Biochemist: The target is an HNH endonuclease from Xanthomonadaceae, possibly just one domain: MSLDLALEISRDYKKQAFLRDEGRCRYCGLDFLHSLSAFWSYTADHIVAKSVGGRDILDNVVISCKACNEALCRAGHLLTFEDRLNYIASREADRTPIYQAWCDVLGRGG

The starting binder is a nanobody: QVQLQESGGGLVQPGGSLRLSCAASGTISRFNIMGWYRQAPGKERELVASILPLDFTAYAESVEGRFTISRDNVKNTLYLQMNSLKPEDTAMYYCRDETSDSWGQGTQVTVSS

Structure prediction before any mutation:
Amino acid sequence: MSLDLALEISRDYKKQAFLRDEGRCRYCGLDFLHSLSAFWSYTADHIVAKSVGGRDILDNVVISCKACNEALCRAGHLLTFEDRLNYIASREADRTPIYQAWCDVLGRGG
Amino acid sequence: QVQLQESGGGLVQPGGSLRLSCAASGTISRFNIMGWYRQAPGKERELVASILPLDFTAYAESVEGRFTISRDNVKNTLYLQMNSLKPEDTAMYYCRDETSDSWGQGTQVTVSS
């Protein structure tokens, strides 16, 4: 990578997290580099929320899609990465039948 | 705060090689951003090589293809392998941990015939 980009990343913990997490949601695996639309959906998720003392540092941040981040906001008692990951995995399992039903209706593989 | 100490500098002829080491006093995460800077007399300190999370690397154009940055996270040590050295590479070389904003004291590299 260019030295200019490396310097930009060094000053921005969100870009550092994006590189560390390989441009994928740490919870659901969504590839933010699949399309520009996917890229627009990424956010920095604070494992410990700033409102309860979470810091803006790489160790407290993972790259997340907006859907995972929003779902986790509704489960604000989860303060570890593992618990947050397990919550999203359970939520995806619950929603998979609905997703598959829509794939079938619209004639798309899924 | 991490304390950093460089070593491995010295006098070398043009075309020669040196390997710089930067020992850290504490644990360096493999996600830390670290770099090698250099400062020649009368010039500003410049970044010449950087290592990022997952060991992505970046180099100044003047050293690309000749210098290799690497690290050993078990030994908490950053390296700079310098090959095909030129008189223009003569400078004080500094190790920096960008994540903690820590600097080493420097090691002198002198390239002359």
């Amino acid at each position: 990578m260019s030295l200019d980009l490396a310097l930009e990343i060094s000053r921005d913990y969100k870009k550092q997290a994006f590189l560390r997490d390989e441009g994928r949601c740490r919870y659901c695996g969504l590839d933010f580099l699949h399309s520009l639309s996917a890229f627009w959906s990424y956010t920095a998720d604070h494992i410990v929320a700033k409102s309860v003392g979470g810091r803006d540092i790489l160790d407290n941040v993972v790259i997340s899609c907006k859907a995972c981040n929003e779902a986790l906001c509704r489960a604000g008692h989860l303060l570890t990465f593992e618990d947050r990951l397990n919550y999203i995995a359970s939520r995806e399992a619950d929603r998979t039948p609905i997703y598959q039903a829509w794939c079938d209706v619209l004639g798309r593989g899924g | 705060q991490v304390q950093l100490q460089e070593s491995g500098g010295g006098l070398v002829q043009p075309g020669g090689s040196l390997r710089l080491s930067c020992a850290a006093s504490g644990t360096i995460s493999r996600f830390n951003i670290m770099g090698w800077y250099r400062q020649a007399p009368g010039k500003e300190r410049e970044l010449v090589a950087s290592i990022l999370p997952l060991d992505f690397t970046a180099y100044a154009e003047s050293v690309e293809g000749r210098f290799t940055i690497s690290r050993d996270n078990v030994k908490n040590t950053l390296y700079l392998q310098m090959n095909s050295l030129k008189p223009e590479d003569t400078a004080m070389y500094y190790c920096r941990d960008e994540t903690s904003d820590s600097w080493g004291q420097g090691t002198q590299v002198t390239v002359s015939s």

Where do they meet?

Structural biologist: Every structure and effect on binding here is a computed prediction, presumably a reasonable guess, but never a measurement. Numbering runs sequentially along each chain, without an antibody scheme.

The target offers a hydrophobic patch of Met1, Leu3, Ala6, Leu7, Ile9 and Leu19, mostly on helices. The binder covers it with framework Leu47 and CDR2 residues Leu52, Phe56 and Ala58. On the more polar side, binder Ile33 reaches target Ser10 and Gln16, binder Phe31 and Pro53 meet target Arg20, and binder Leu54 rests against target Glu22.

Biochemist: Take that as the parent sequence, to be replaced whenever a variant does better. Does the L52F variant lose affinity for the target?

Structural biologist: Yes, predicted affinity falls sharply. Binder Leu52 fits among target Met1, Ala6, Ile9 and Leu19, whereas the variant has no reliable placement. Phenylalanine is also hydrophobic, so its larger, flat ring probably just fits badly.

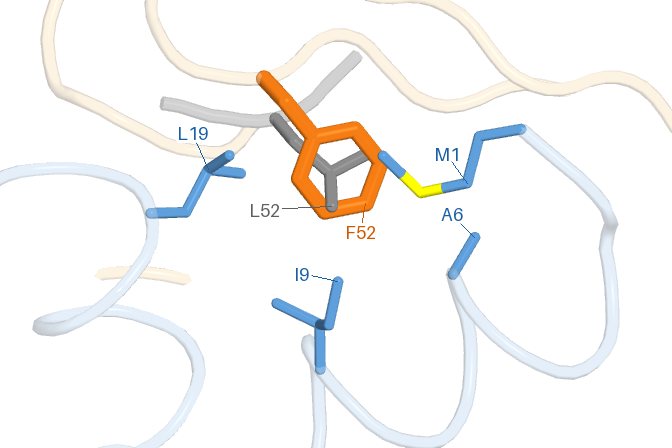
L52F beside target Met1, Ala6, Ile9 and Leu19, with the old side chain gray, the new one orange and target residues blue. Throughout, dashed lines are the polar contacts of just the one model drawn; the text follows the consensus of the predictions, so the two can differ.

Biochemist: How does F31H with L54A look for binding?

Structural biologist: Promising: predicted binding improves, and this becomes the parent sequence. In CDR1, His31 keeps a ring against target Arg20. Binder Ala54 gives up target Glu22 and only grazes Leu19 and Arg20, while binder Pro53 gains target Gln16. A more polar ring may suit this charged edge, but neither substitution can be credited alone.

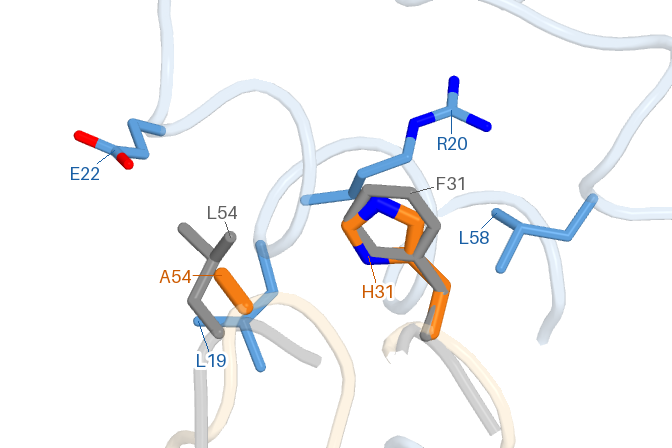
F31H and L54A with target Leu19, Arg20, Glu22 and Leu58.

Biochemist: Does L52N with P53T raise, lower or preserve binding?

Structural biologist: It lowers predicted binding greatly, leaving no dependable pose. Binder Leu52 covers the hydrophobic patch and Pro53 lies against target Gln16 and Arg20. Polar replacements plausibly sacrifice both nonpolar packing and the loop rigidity that proline provides.

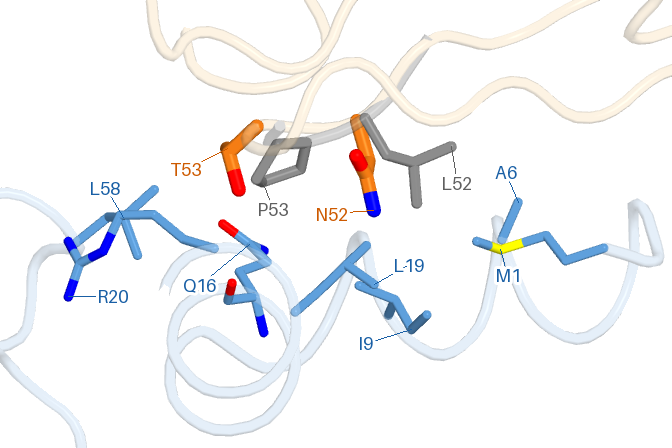
L52N and P53T laid onto the parent's pose, near target Met1, Ala6, Ile9, Gln16, Leu19 and Arg20.

Biochemist: Is I33G likely to make the binder stickier?

Structural biologist: No, it is predicted to be less sticky. Ile33 in CDR1 leans on target Ser10 and Gln16, which glycine hardly reaches. Binder Leu52 and Glu98 pick up target Ser10, but binder Ala58 loses target Met1, and binder Arg96 approaches target Arg11. Lost packing and neighboring positive charges may outweigh the gains.

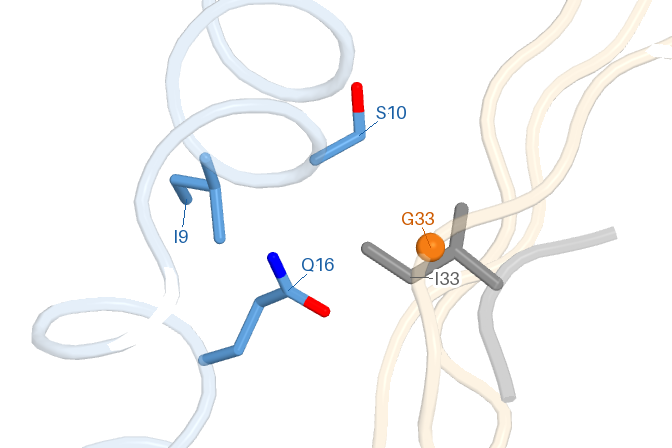
I33G with target Ile9, Ser10 and Gln16.

Biochemist: Does the variant with H31T and A54L lose affinity?

Structural biologist: Yes, modelled affinity drops. Binder Thr31 still touches target Arg20 and binder Leu54 regains target Glu22, but binder Pro53 loses target Gln16. The missing ring at binder position 31 may matter, though the substitutions aren't separated here.

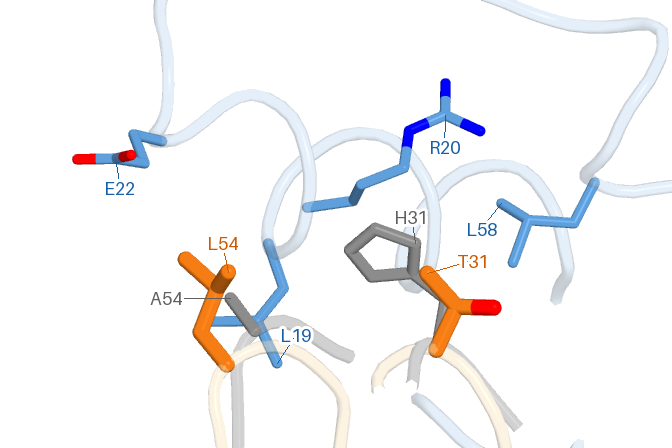
H31T and A54L with target Leu19, Arg20, Glu22 and Leu58.

Biochemist: How does I33G with T99I look?

Structural biologist: Promising: computed binding improves, and both enter the parent sequence. Thr99 in CDR3 has no lasting contact, whereas isoleucine lies against target Arg11, Asp12 and Tyr13. The binder's Gly33 backbone hydrogen-bonds to target Gln16, and its Ser29 to target Asp59. Binder Leu52 and Glu98 also gain target Ser10 and Leu7, respectively. Since I33G alone does worse, T99I makes the difference in this background, probably by adding packing surface.

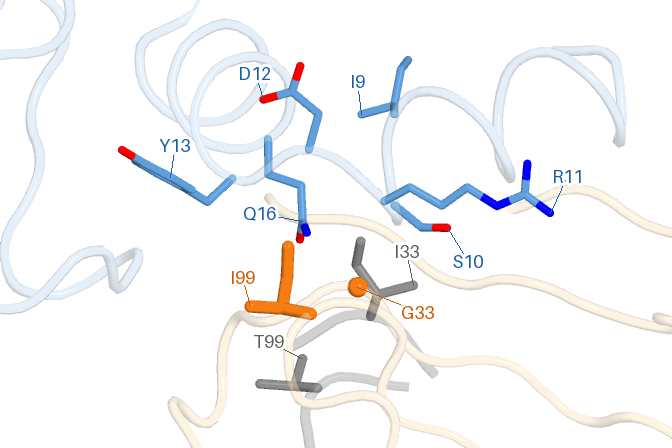
I33G and T99I with target Ser10, Arg11, Asp12, Tyr13 and Gln16.

Biochemist: Tell me whether S29K with A58L raises, lowers or preserves binding.

Structural biologist: It lowers expected binding severely, and no convincing complex emerges. Lysine may break binder Ser29's hydrogen bond to target Asp59, despite its complementary charge, or leucine may crowd the spot where binder Ala58 meets target Leu3.

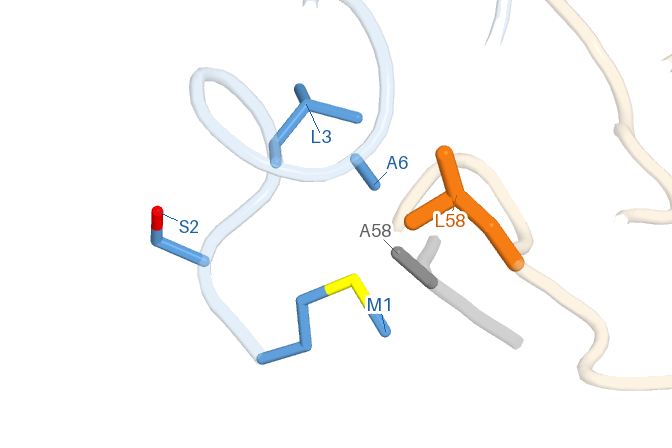
A58L with target Met1, Ser2, Leu3 and Ala6.

Biochemist: Is P53H with Y59V likely to make it stickier?

Structural biologist: No, the prediction is less sticky. Binder His53 touches target Leu19 and Arg20, where proline touches Gln16 and Arg20. Binder position 59 only brushes target Leu3 either way. A new hydrogen bond from binder Tyr37 to target Arg11 apparently doesn't compensate for the changes in CDR2.

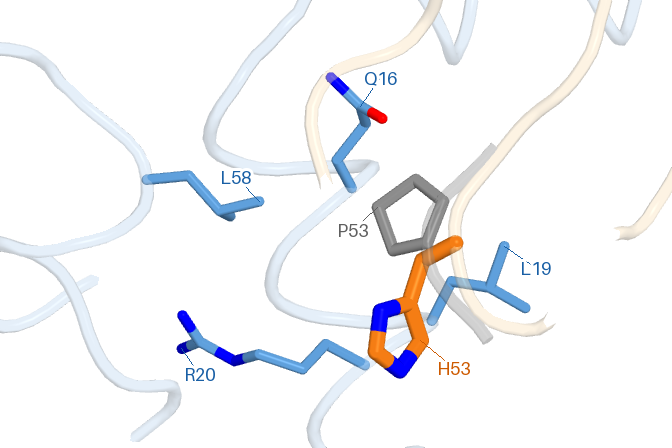
P53H with target Gln16, Leu19, Arg20 and Leu58.

Biochemist: Does the P53D variant lose affinity?

Structural biologist: Yes, the predicted loss is large, with no trustworthy pose. Aspartate might seem a natural partner for target Arg20, but binder Pro53 offers that residue and target Gln16 a nonpolar ring. A carboxylate there probably costs too much to strip of water, and may loosen the loop.

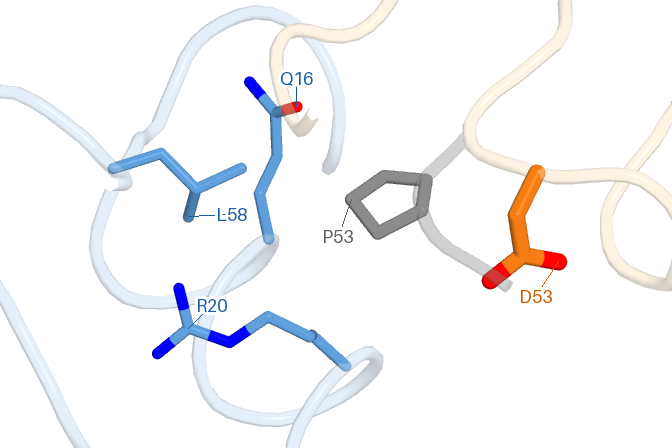
P53D laid onto the parent's pose, with target Gln16, Arg20 and Leu58.

Biochemist: How does G33T look for binding?

Structural biologist: Poor; modelled binding deteriorates. Binder Thr33 touches target Ser10 but lacks glycine's backbone hydrogen bond to target Gln16. Binder Ala58 recovers target Met1, while binder Ser29, Leu52 and Glu98 lose target Asp59, Ser10 and Leu7, respectively. A side chain here may keep the backbone from approaching closely.

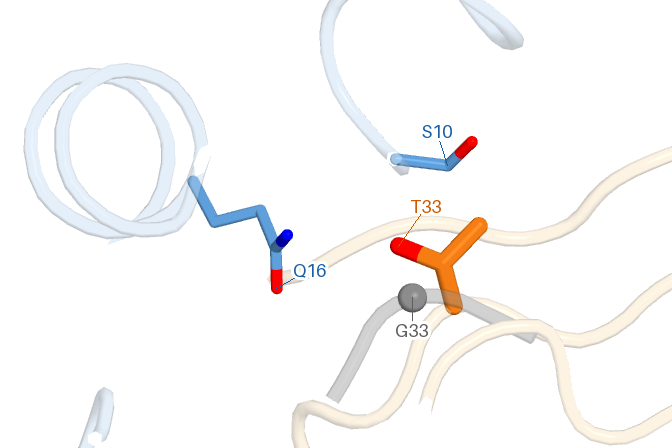
G33T with target Ser10 and Gln16.

Biochemist: Does A54L alone raise, lower or preserve binding?

Structural biologist: It raises predicted binding and joins the parent sequence. Binder Ala54 has no persistent contact in this background, while leucine reaches target Glu22, presumably along its nonpolar stem. Binder Ile99 also gains target Gln16. This hints that the earlier paired results owe more to binder position 31, although the background differs.

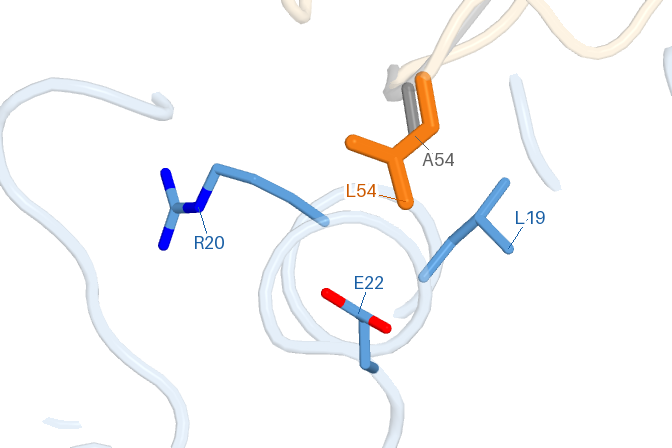
A54L with target Leu19, Arg20 and Glu22.

Biochemist: Is P53L likely to make the binder stickier?

Structural biologist: No, it is expected to be less sticky. Leucine keeps proline's current partners, target Gln16, Leu19 and Arg20, but binder His31 loses target Arg20, binder Gly33 loses its hydrogen bond, and binder Leu52 loses target Leu19. The extra bulk seems to displace its neighbors, even though binder Tyr37 gains a bond to target Arg11.

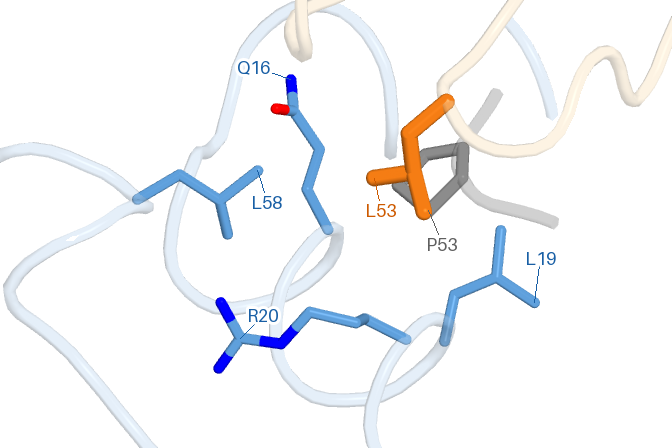
P53L with target Gln16, Leu19, Arg20 and Leu58.

Biochemist: Does the variant with L52R and A58E lose affinity?

Structural biologist: Yes, computed affinity falls steeply, and the binder can't be placed with confidence. Binder Leu52 sits among target Met1, Ala6, Ile9, Ser10 and Leu19, and binder Ala58 against target Leu3. This mostly oily surface probably cannot accommodate longer, charged side chains.

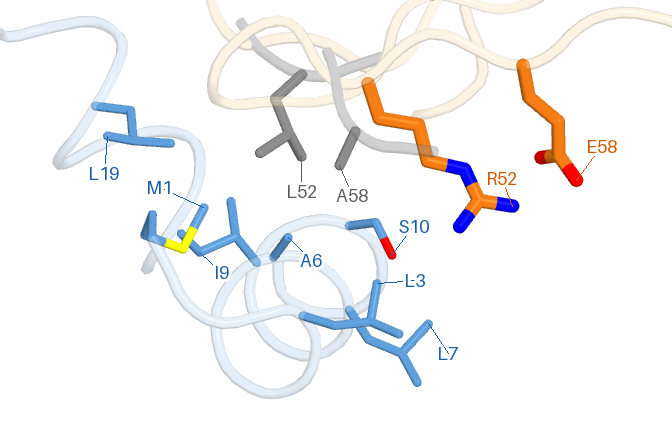
L52R and A58E with target Met1, Leu3, Ala6, Ile9, Ser10 and Leu19.

Biochemist: How does I99E look?

Structural biologist: Poor; predicted binding weakens. Binder Ile99 nestles against target Asp12, Tyr13 and Gln16. Glutamate instead touches target Ile57 and hydrogen-bonds to the backbone of target Leu58. Those contacts seem a poor exchange for the packing, and the charge on target Asp12 may discourage glutamate from staying put.

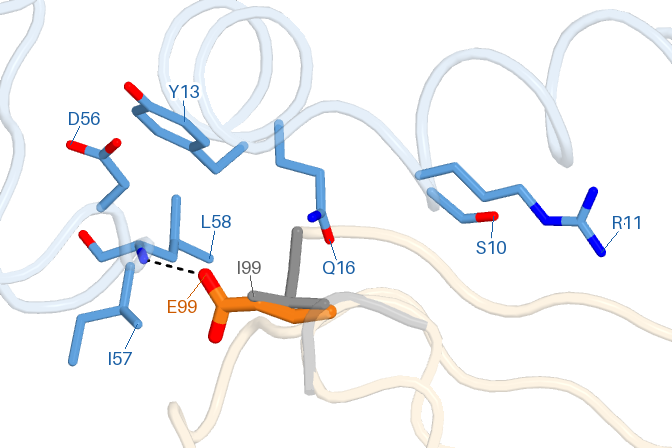
I99E with target Tyr13, Gln16, Asp56, Ile57 and Leu58.

Biochemist: Does G33I with D101E raise, lower or preserve binding?

Structural biologist: It lowers modelled binding greatly. Binder Ile33 trades the backbone hydrogen bond for side-chain contact with target Ile9, Ser10 and Gln16, while binder Leu52 loses target Ser10 and binder Pro53 loses target Gln16. Position 101 in CDR3 has no stable contact either way. Given G33T, I suspect the loss of glycine, though D101E could contribute.

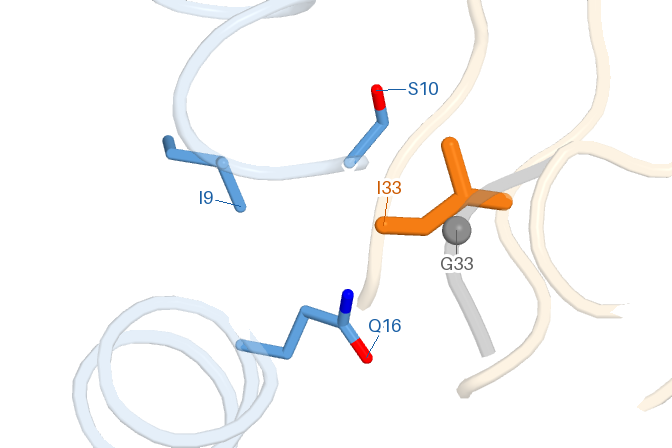
G33I with target Ile9, Ser10 and Gln16.

Biochemist: Is L54F likely to make it stickier?

Structural biologist: No, it is predicted to be far less sticky. The ring settles on target Arg20 instead of Glu22. Binder His31 and Pro53 both lose that arginine, and binder Gly33 loses its bond to target Gln16. Phenylalanine appears to compete with its own neighbors, and a bond from binder Tyr37 to target Arg11 doesn't rescue it.

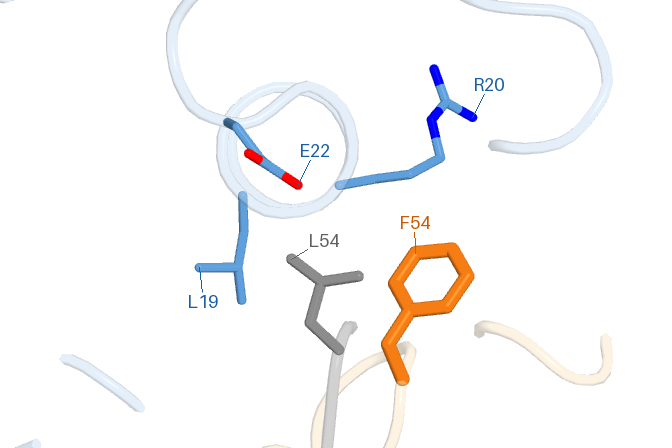
L54F with target Leu19, Arg20 and Glu22.

Biochemist: Does the P53A variant lose affinity?

Structural biologist: Yes, expected affinity declines. Binder Ala53 retains target Leu19 and Arg20 but no longer reaches Gln16. With smaller and larger replacements both doing worse, proline's particular shape and backbone constraint probably matter.

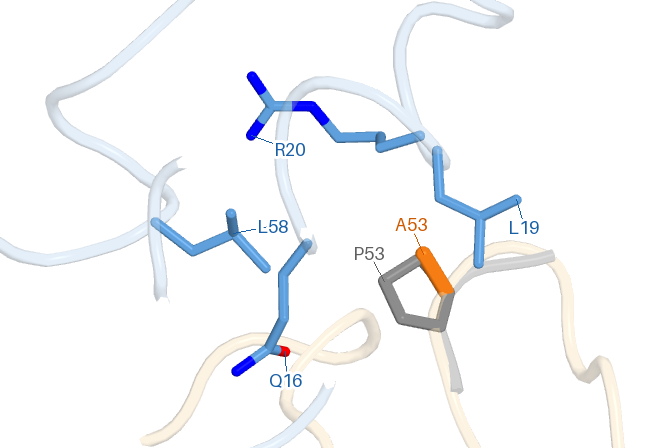
P53A with target Gln16, Leu19, Arg20 and Leu58.

Biochemist: How does S29K with L54V look?

Structural biologist: Very poor; computed binding deteriorates sharply. Binder Ser29 by now only skims target Asp59, and lysine finds no regular partner. The shorter binder Val54 loses target Glu22 and scarcely reaches Leu19 and Arg20, while binder Ile99 loses target Gln16. Reduced packing is a plausible cause, but either substitution could be responsible.

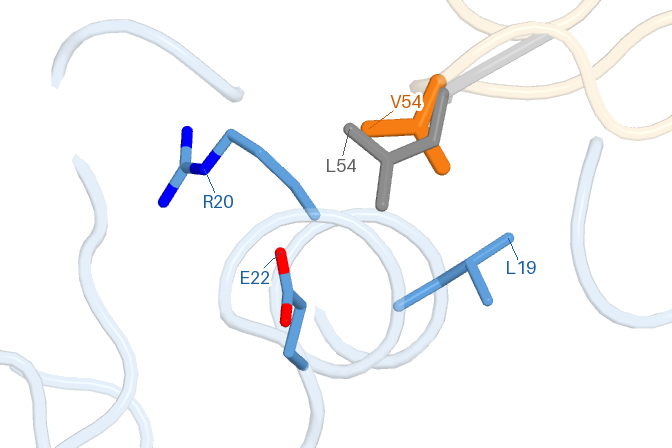
L54V with target Leu19, Arg20 and Glu22.

Biochemist: Does S50W with F56I raise, lower or preserve binding?

Structural biologist: It lowers predicted binding drastically, with no credible docking arrangement. Ser50 in CDR2 lightly touches target Leu3, Ala6 and Ser10, in a gap that may be too narrow for tryptophan. F56I also removes the ring lying against target Met1 and Leu19, so the effects can't be separated.

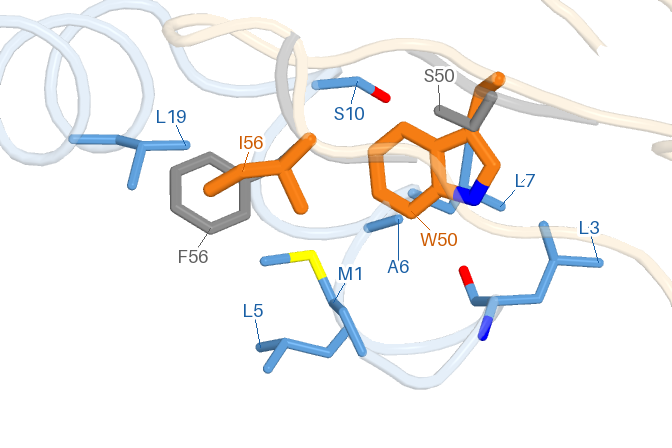
S50W and F56I laid onto the parent's pose, near target Met1, Leu3, Ala6, Ser10 and Leu19.

Biochemist: Which sequence comes out best overall?

Structural biologist: The one carrying F31H, I33G and T99I, with binder Leu54 restored: QVQLQESGGGLVQPGGSLRLSCAASGTISRHNGMGWYRQAPGKERELVASILPLDFTAYAESVEGRFTISRDNVKNTLYLQMNSLKPEDTAMYYCRDEISDSWGQGTQVTVSS

Its predicted binding is far better than the starting design's, with moderate confidence in the modelled interface.

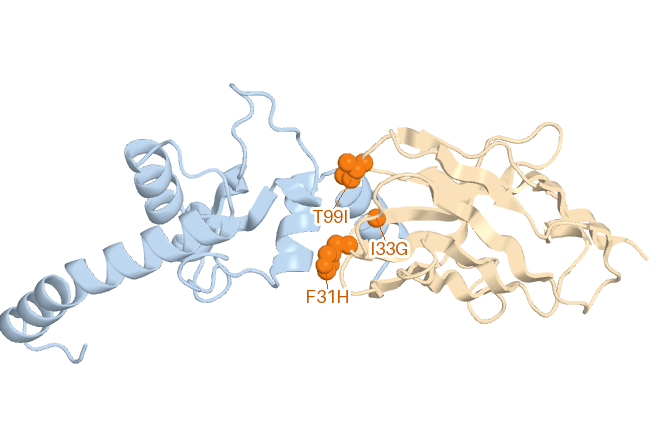
The whole final complex, with the target pale blue, the binder pale orange and side chains that differ from the start as orange spheres.

Biochemist: So what does this target want from a binder?

Structural biologist: The predictions favor closely fitted nonpolar side chains over its hydrophobic patch: binder Leu52 at the center, with Leu47, Phe56 and a small Ala58 around it, though those three aren't tested individually. Along target Gln16, Leu19, Arg20 and Glu22, they favor a rigid proline at binder position 53, leucine at 54 and, less certainly, histidine at 31. They also favor a pairing of binder Ile99 against target Asp12, Tyr13 and Gln16 with binder Gly33, whose backbone bonds to that same glutamine. The glycine is unfavorable without the isoleucine.

In the binder, they argue against phenylalanine at 52 or 54, replacing Pro53, glutamate at 99, and a side chain at 33 once Ile99 is present. Variants bringing charge, polarity or extra bulk onto the hydrophobic patch also fare badly, and a new hydrogen bond is not expected to help if it comes at the cost of the surrounding packing.